Changing a minibinder against a Flavonifractor plautii protein

The target is a DUF3775 domain-containing protein from Flavonifractor plautii.

Target sequence: MIDTAIVRRVIELARFRENAYRTYMNTHFPNDPTIDLGADHHLDSKEFQQYDKYDRELIHYLLELNYENVLDLEALMFLGRGDDSSFSAARDYLAETYPSSEGKGIAVDYLSSKGPLADYLESGLELL

Starting binder: MEEDLPSIKINFEEVVRELRSAAGKPPTPAELRELKEEAFGEFMALARRVVAYQAGRGLSDEEARERIAKLARFLKGQLNHAIDP

Predicted starting complex, target first:
């Protein structure tokens, strides 16, 4: 199973991104769930640049990991989110579903798509 | 000039909810990825229309490409937070 130090680093990067996203959204869209694509000046803001920086750092870090570590992270996320009752069940499902390392980009995209990734991974570690 | 700019407003949660309701059951991880990819494609078509409108009003080709890339990253973030909490 993946080194816990790697999991903690992913948690840290995911938390930085989450905090930056919240700052960005609170600054530019405080009370409005509807976004006007024609009003796009917020994309030039320092808040968006900070969010974008951490999002790219998280994705880059995940892409540098070996495939087995990426699948371990996804299994930890499934465990922490409550999708599976055990790490080994989640890991067996992933090995069957993604047998080739050519699926690493898909797995990284899926992991990085979760806003609460840090919370899921922390919960997964507690359930081990 | 700004008053003539078309307003393209998106409520991401409503778009995602409509896509999910067509399935009638909780999606599997693979189905969720397909829903996100489909919604992202629709959002990018709208983003390209916005940038094409802006390009007609003086953006260089390079500026338009950068704007599309920023919009793609923004829209992906919105979709992720709306569909996959």

All structures and outcomes here come from comparing computed predictions, not from measurements.

The first variant, P6L+R33F, strengthens the modelled interaction. Binder Arg33 gives up a hydrogen bond to target Tyr98, and Phe33 lies against target Ile106 and Asp109, while the binder's Pro29 and Leu32 settle onto target Tyr110. The new Leu6 only grazes target Gly38. Added nonpolar contact plausibly helps, though the two changes are not separated. This variant becomes the parent, the design on which further changes are made.

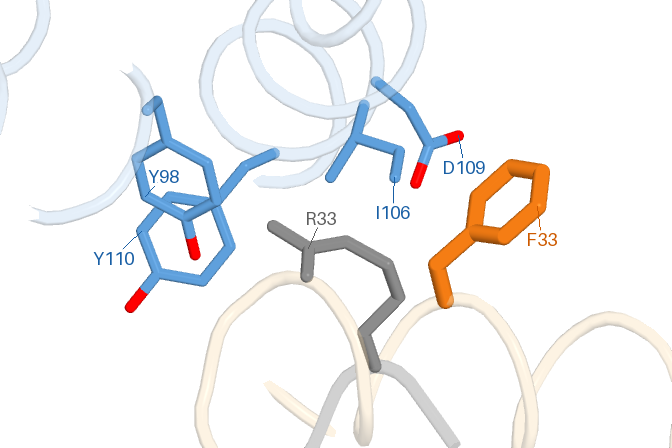
R33F near target Tyr98, Ile106, Asp109 and Tyr110, with the old side chain gray, the new one orange and target residues blue. These views use one predicted model apiece and draw its polar contacts as dashes; the description keeps to bonds found in a majority of the models.

With H81N, the modelled interaction gets weaker. Binder His81 rests on target Tyr21 and hydrogen-bonds to target Glu18. The shorter Asn81 bonds to Tyr21 instead, suggesting that reaching Glu18 matters. The parent stays.

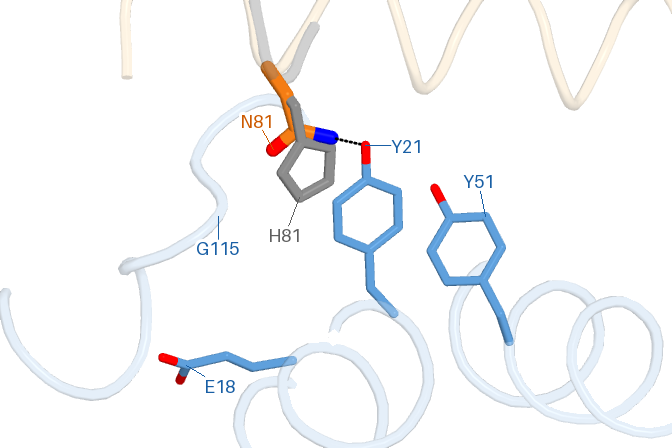
H81N beside target Glu18 and Tyr21.

R67M+F74W also weakens the modelled interaction and is dropped. Neutral Met67 cannot keep the binder's salt bridge to target Asp40. Trp74 occupies much the same aromatic and aliphatic patch as Phe74, gaining a hydrogen bond to target Tyr24 but losing target Phe29. Either the lost charge or the larger ring could be responsible.

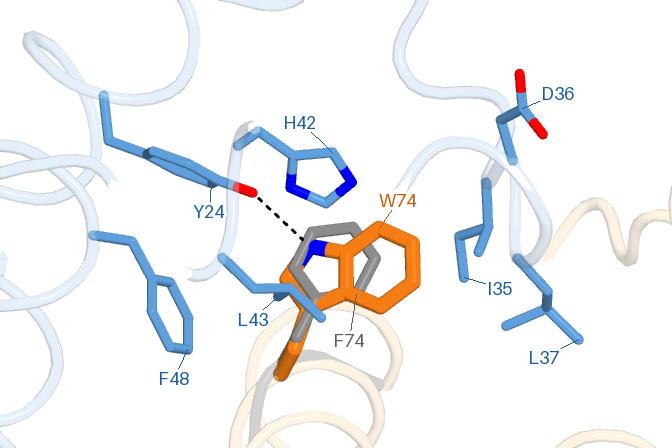
F74W among target Tyr24, Ile35, His42, Leu43 and Phe48.

L5V+S7M leaves the modelled interaction about the same, so the parent is retained. Binder position 5 has no lasting contact either way. Met7 loses the hydrogen bond from Ser7 to target Asp36, which appears dispensable.

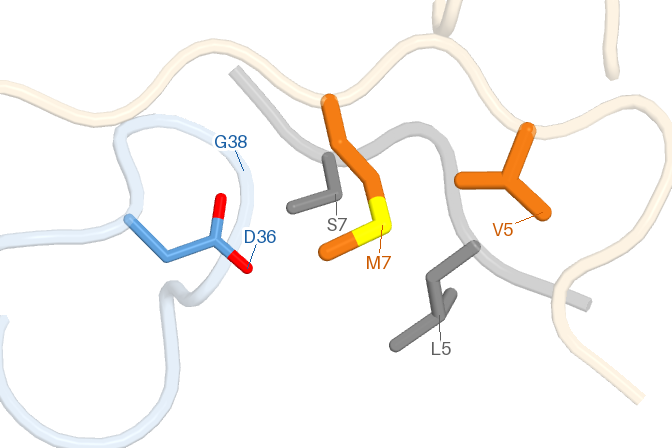
S7M and L5V near target Asp36 and Gly38.

F74S makes little difference to the modelled interaction and is not adopted. Binder Phe74 touches target Tyr24, Phe29, Ile35, His42, Leu43 and Phe48, whereas Ser74 only meets Phe48 and hydrogen-bonds to Tyr24. That bond and a restored salt bridge from binder Lys76 to target Asp109 may compensate, but the contacts do not fully explain such tolerance.

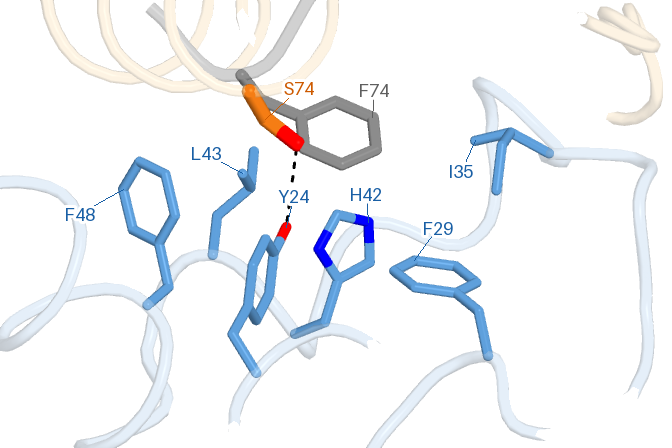
F74S among target Tyr24, Phe29, Ile35, His42, Leu43 and Phe48.

E13P+Q54K gives a stronger modelled interaction. Binder Pro13 sits against target Pro33, as Glu13 did. Where Gln54 only brushed target Gly38 and Asp40, Lys54 hydrogen-bonds to the Gly38 backbone and forms a salt bridge with Asp40. A positive charge suits this acidic spot, although the proline may contribute too. Both changes are carried forward.

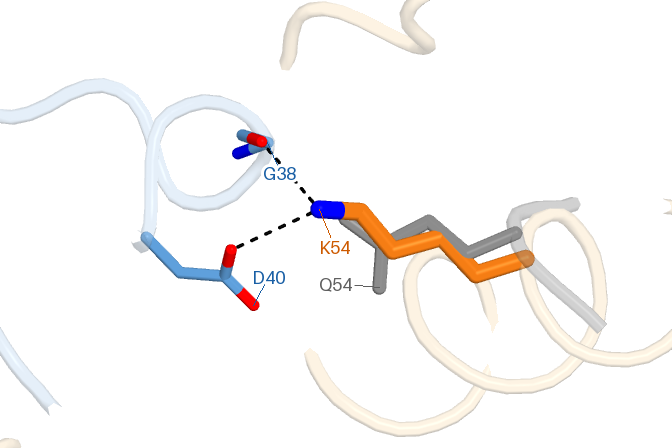
Q54K beside target Gly38 and Asp40.

The modelled interaction becomes much weaker with E3G+K36L, which is discarded. Binder position 3 makes no regular contact before or after. Leu36 loses the salt bridge from Lys36 to target Asp109, and nearby binder Pro29 and Phe33 lose contacts too, so this whole stretch may be less well seated.

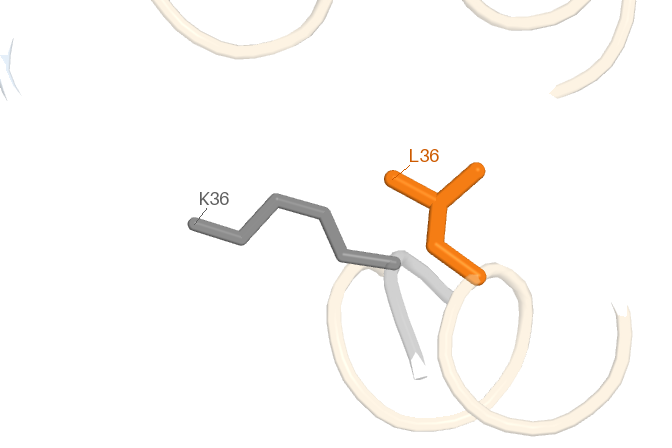
K36L, with the old binder laid onto the new pose and no target residue close enough to draw.

I8Y has no clear effect on the modelled interaction, and the parent stands. Like Ile8, binder Tyr8 leans on target Leu37 and pairs with its backbone, though hydrogen bonds to target Asp36 disappear. Backbone pairing can accommodate different side chains, which may explain the tolerance.

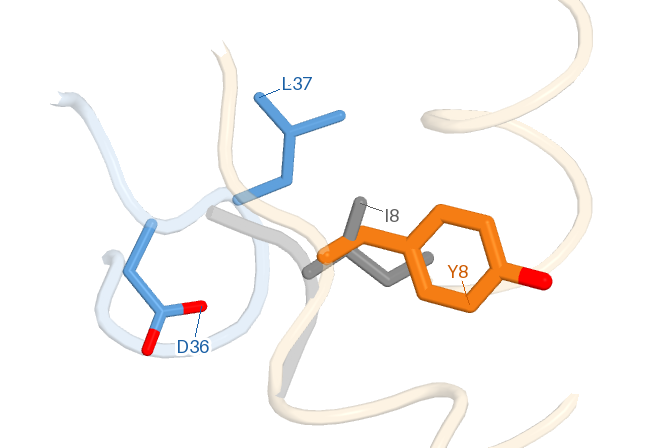
I8Y beside target Asp36 and Leu37.

F12D sharply weakens the modelled interaction and is rejected. Binder Phe12 covers target Ile35, but Asp12 finds no partner. The binder's loop also slips register: Leu6 and Ile8 take over the backbone bonds to target Leu37 and Ile35 from Ile8 and Ile10. The nonpolar ring probably helps hold that alignment.

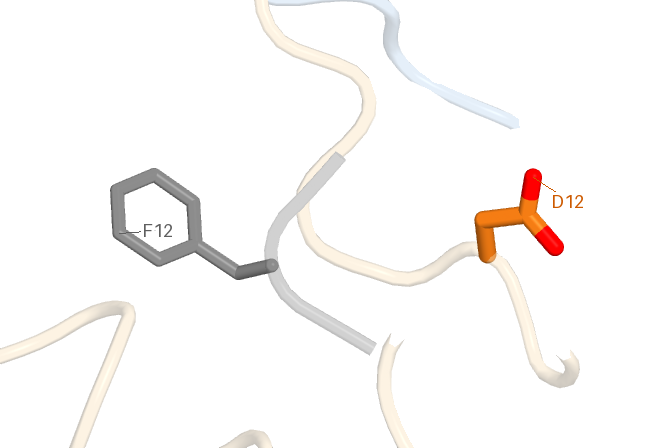
F12D, with the old binder laid onto the new pose and no target residue within drawing range.

With R73T, the modelled interaction gets stronger. Binder Arg73 forms a salt bridge with target Asp52 but also sits near the like charge of target Arg56. Thr73 hydrogen-bonds to Asp52 and nestles against target Phe48 and Tyr51. Relieved repulsion and a closer fit seem to outweigh the loss of that bridge and of the one between binder Lys36 and target Asp109. This is the new parent.

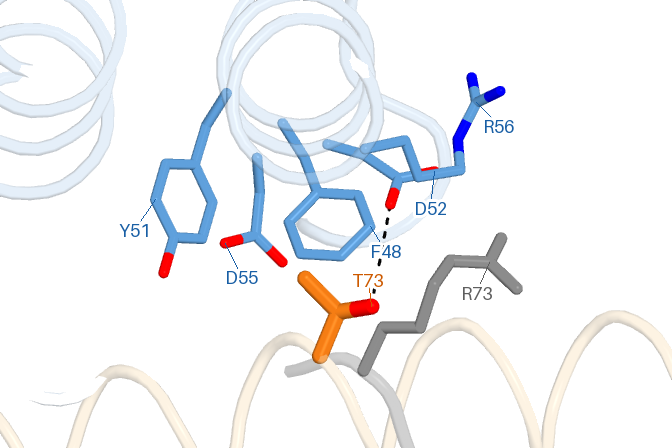
R73T among target Phe48, Tyr51, Asp52 and Arg56.

I10R+V50L makes the modelled interaction far weaker and is set aside. Binder Leu50 still touches target Leu37, as Val50 did. Arg10, however, loses both the contact of Ile10 with Leu37 and its backbone bond to target Ile35, and binder Ile8 loses its backbone bonds too. A charge at this nonpolar spot may peel the loop away, though crowding by Leu50 cannot be excluded.

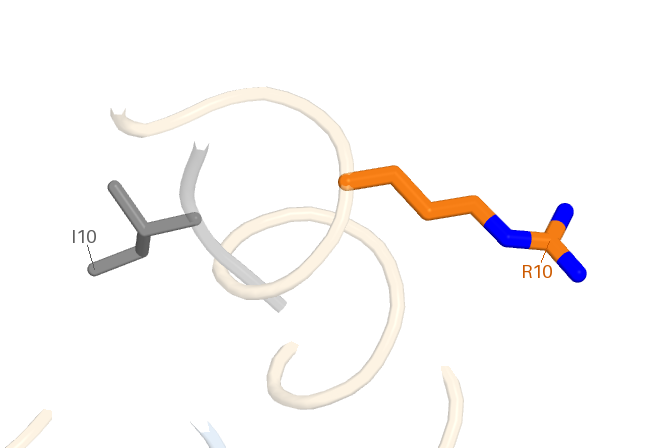
I10R, with the old binder laid onto the new pose and no target residue near enough to show.

A weaker modelled interaction follows F33Q+H81N, leaving the parent in place. Binder Gln33 abandons the contacts of Phe33 with target Asp109, Tyr110 and Ser113, and Asn81 again misses target Glu18. Since H81N was already unfavorable alone, the cost of losing the ring is uncertain.

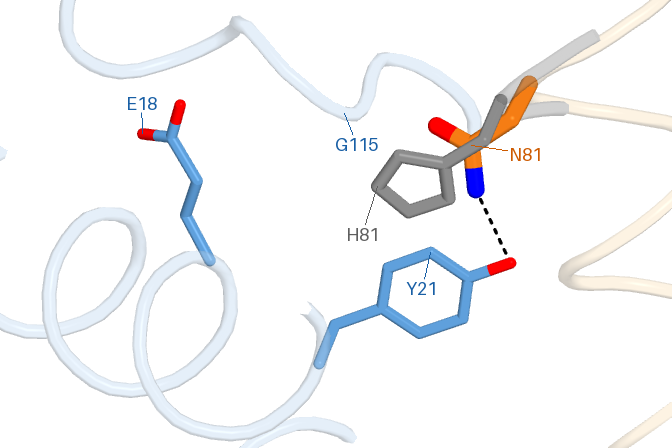
H81N near target Glu18, Tyr21 and Gly115.

S7P+L46A weakens the modelled interaction and is not kept. Binder Pro7 loses the hydrogen bond to target Asp36, while Ala46, like Leu46, scarcely reaches target Leu37. Met7 lost the same bond harmlessly, so proline's rigid backbone or poorer packing within the binder is a likelier cause.

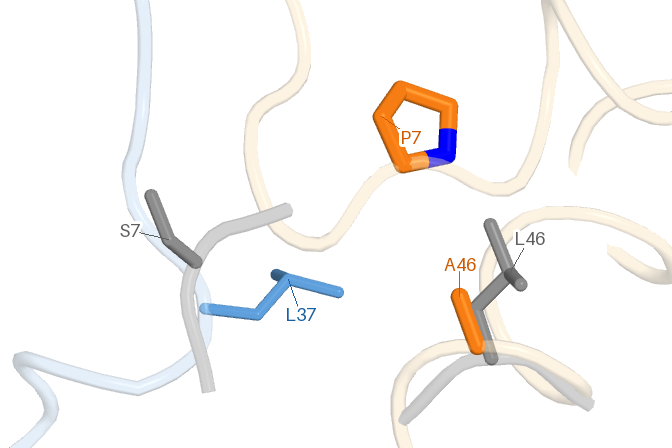
S7P and L46A near target Leu37, with the old binder laid onto the new pose.

Under L46Y+F74E, the modelled interaction gets much weaker and the binder shifts position. Neither new residue holds a contact: binder Tyr46 loses a faint touch on target Leu37, and Glu74 leaves the patch around target Phe48. Because serine was tolerated at 74, an unwelcome charge or the bulk of Tyr46 is more plausible than loss of the ring alone. The parent stays.

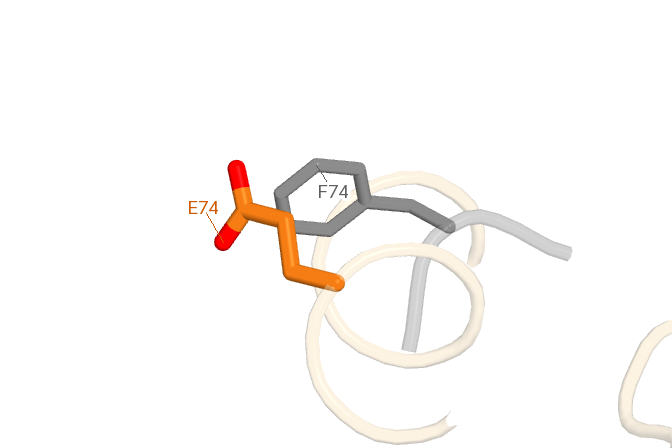
F74E, with the old binder laid onto the new pose and no target residue close enough to appear.

K36D+R67K greatly weakens the modelled interaction and is dropped. Binder Lys36 by now only skims target Ser113, and Asp36 makes no contact, though its charge may be repelled by target Asp109. Lys67 keeps the salt bridge to target Asp40 but loses the bonds from Arg67 to the Asp40 backbone and to target Asp44. Arginine's broad guanidinium group can serve several partners more readily than lysine can.

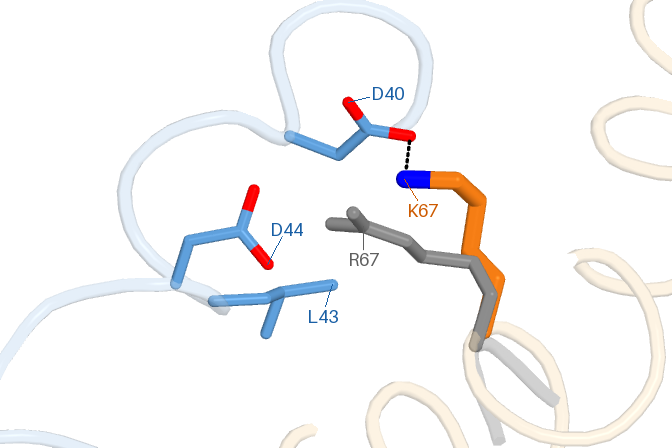
R67K beside target Asp40, Leu43 and Asp44.

I8N+K70W leaves the modelled interaction far weaker, so the parent is unchanged. Binder Asn8 keeps its hold on target Leu37 but loses the backbone bond to target Asp36, much as Tyr8 did. Trp70 still lies against target Leu43 and Phe48, but lacks the bonds from Lys70 to target Asp44 and the Leu43 backbone. The missing charge is the likelier cause, though it is not tested alone.

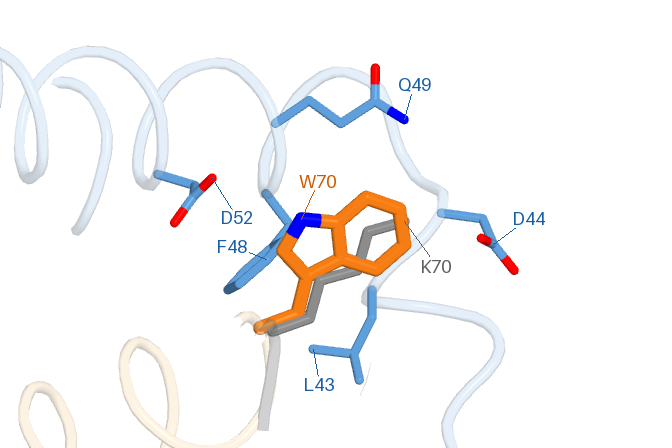
K70W near target Leu43, Asp44 and Phe48.

P29D+D84E strengthens the modelled interaction. Binder Pro29 hardly met target Tyr110, whereas Asp29 hydrogen-bonds to it and forms salt bridges with target Arg81 and Lys114. Glu84 keeps the contacts of Asp84 with target Lys114 and Pro116, and its extra length reaches target Arg81 and Tyr120. Both acids complement this basic patch, and they are kept together.

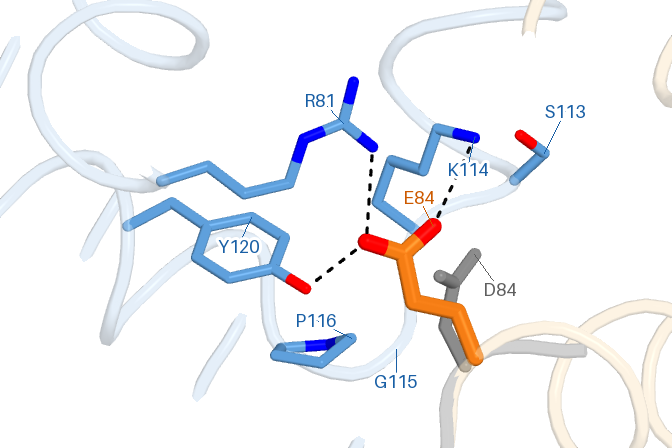
D84E among target Arg81, Lys114, Pro116 and Tyr120.

With A82G+P85Q, the modelled interaction gets weaker, and the variant is rejected. Binder position 82 has no lasting contact either way, and Gln85 loses a light touch on target Pro116. Nearby, binder His81 lets go of target Glu18, and Glu84 loses its bonds to target Arg81 and Tyr120. Replacing alanine and proline with more flexible residues may loosen the binder's end.

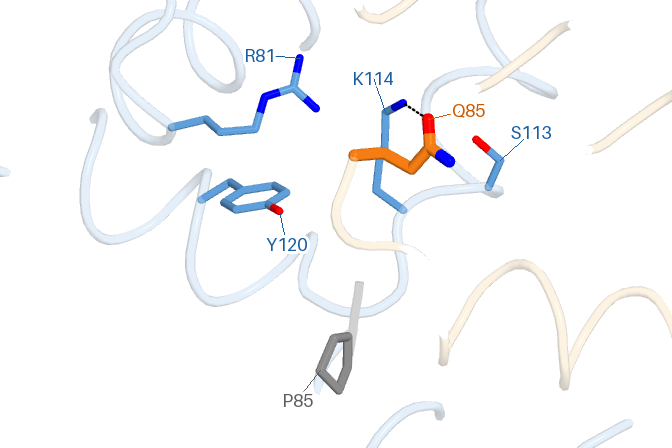
P85Q near target Arg81, Lys114 and Tyr120, with the old binder laid onto the new pose.

The best design carries P6L+E13P+P29D+R33F+Q54K+R73T+D84E. Its modelled interaction is much stronger than the starting binder's, and its interface is predicted with confidence.

Final binder: MEEDLLSIKINFPEVVRELRSAAGKPPTDAELFELKEEAFGEFMALARRVVAYKAGRGLSDEEARERIAKLATFLKGQLNHAIEP

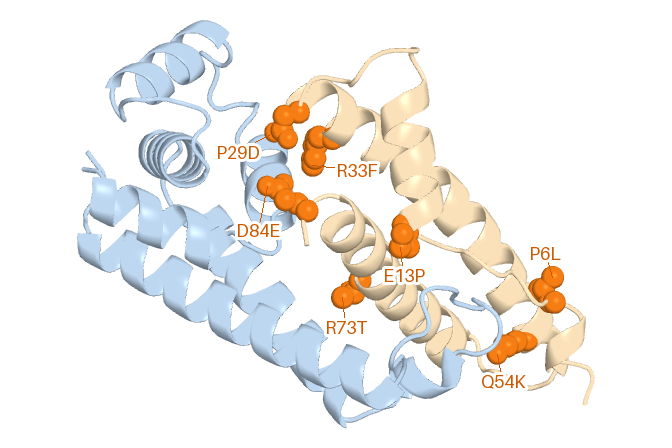
The final complex, with the target pale blue, the binder pale orange and side chains that differ from the start as orange spheres.

The predictions favor a binder that matches the target's local charges: Lys54, Arg67 and Lys70 facing target Asp40 and Asp44, and Asp29 and Glu84 facing target Arg81 and Lys114. They favor nonpolar Ile10 and Phe12 beside target Ile35 and Leu37, with the binder's loop paired to that backbone. Elsewhere they favor binder Phe33 against target Asp109 and Tyr110, small neutral Thr73 by target Asp52, and His81 reaching target Glu18. Binder position 74 accepts phenylalanine or serine, and positions 5, 7 and 8 allow some variation.

The predictions argue against aspartate at binder position 12 and asparagine at 81. On the less certain evidence of paired changes, they also discourage arginine at 10, glutamate at 74, proline at 7, replacing Lys36, Arg67 or Lys70, and loosening the binder's C-terminal end.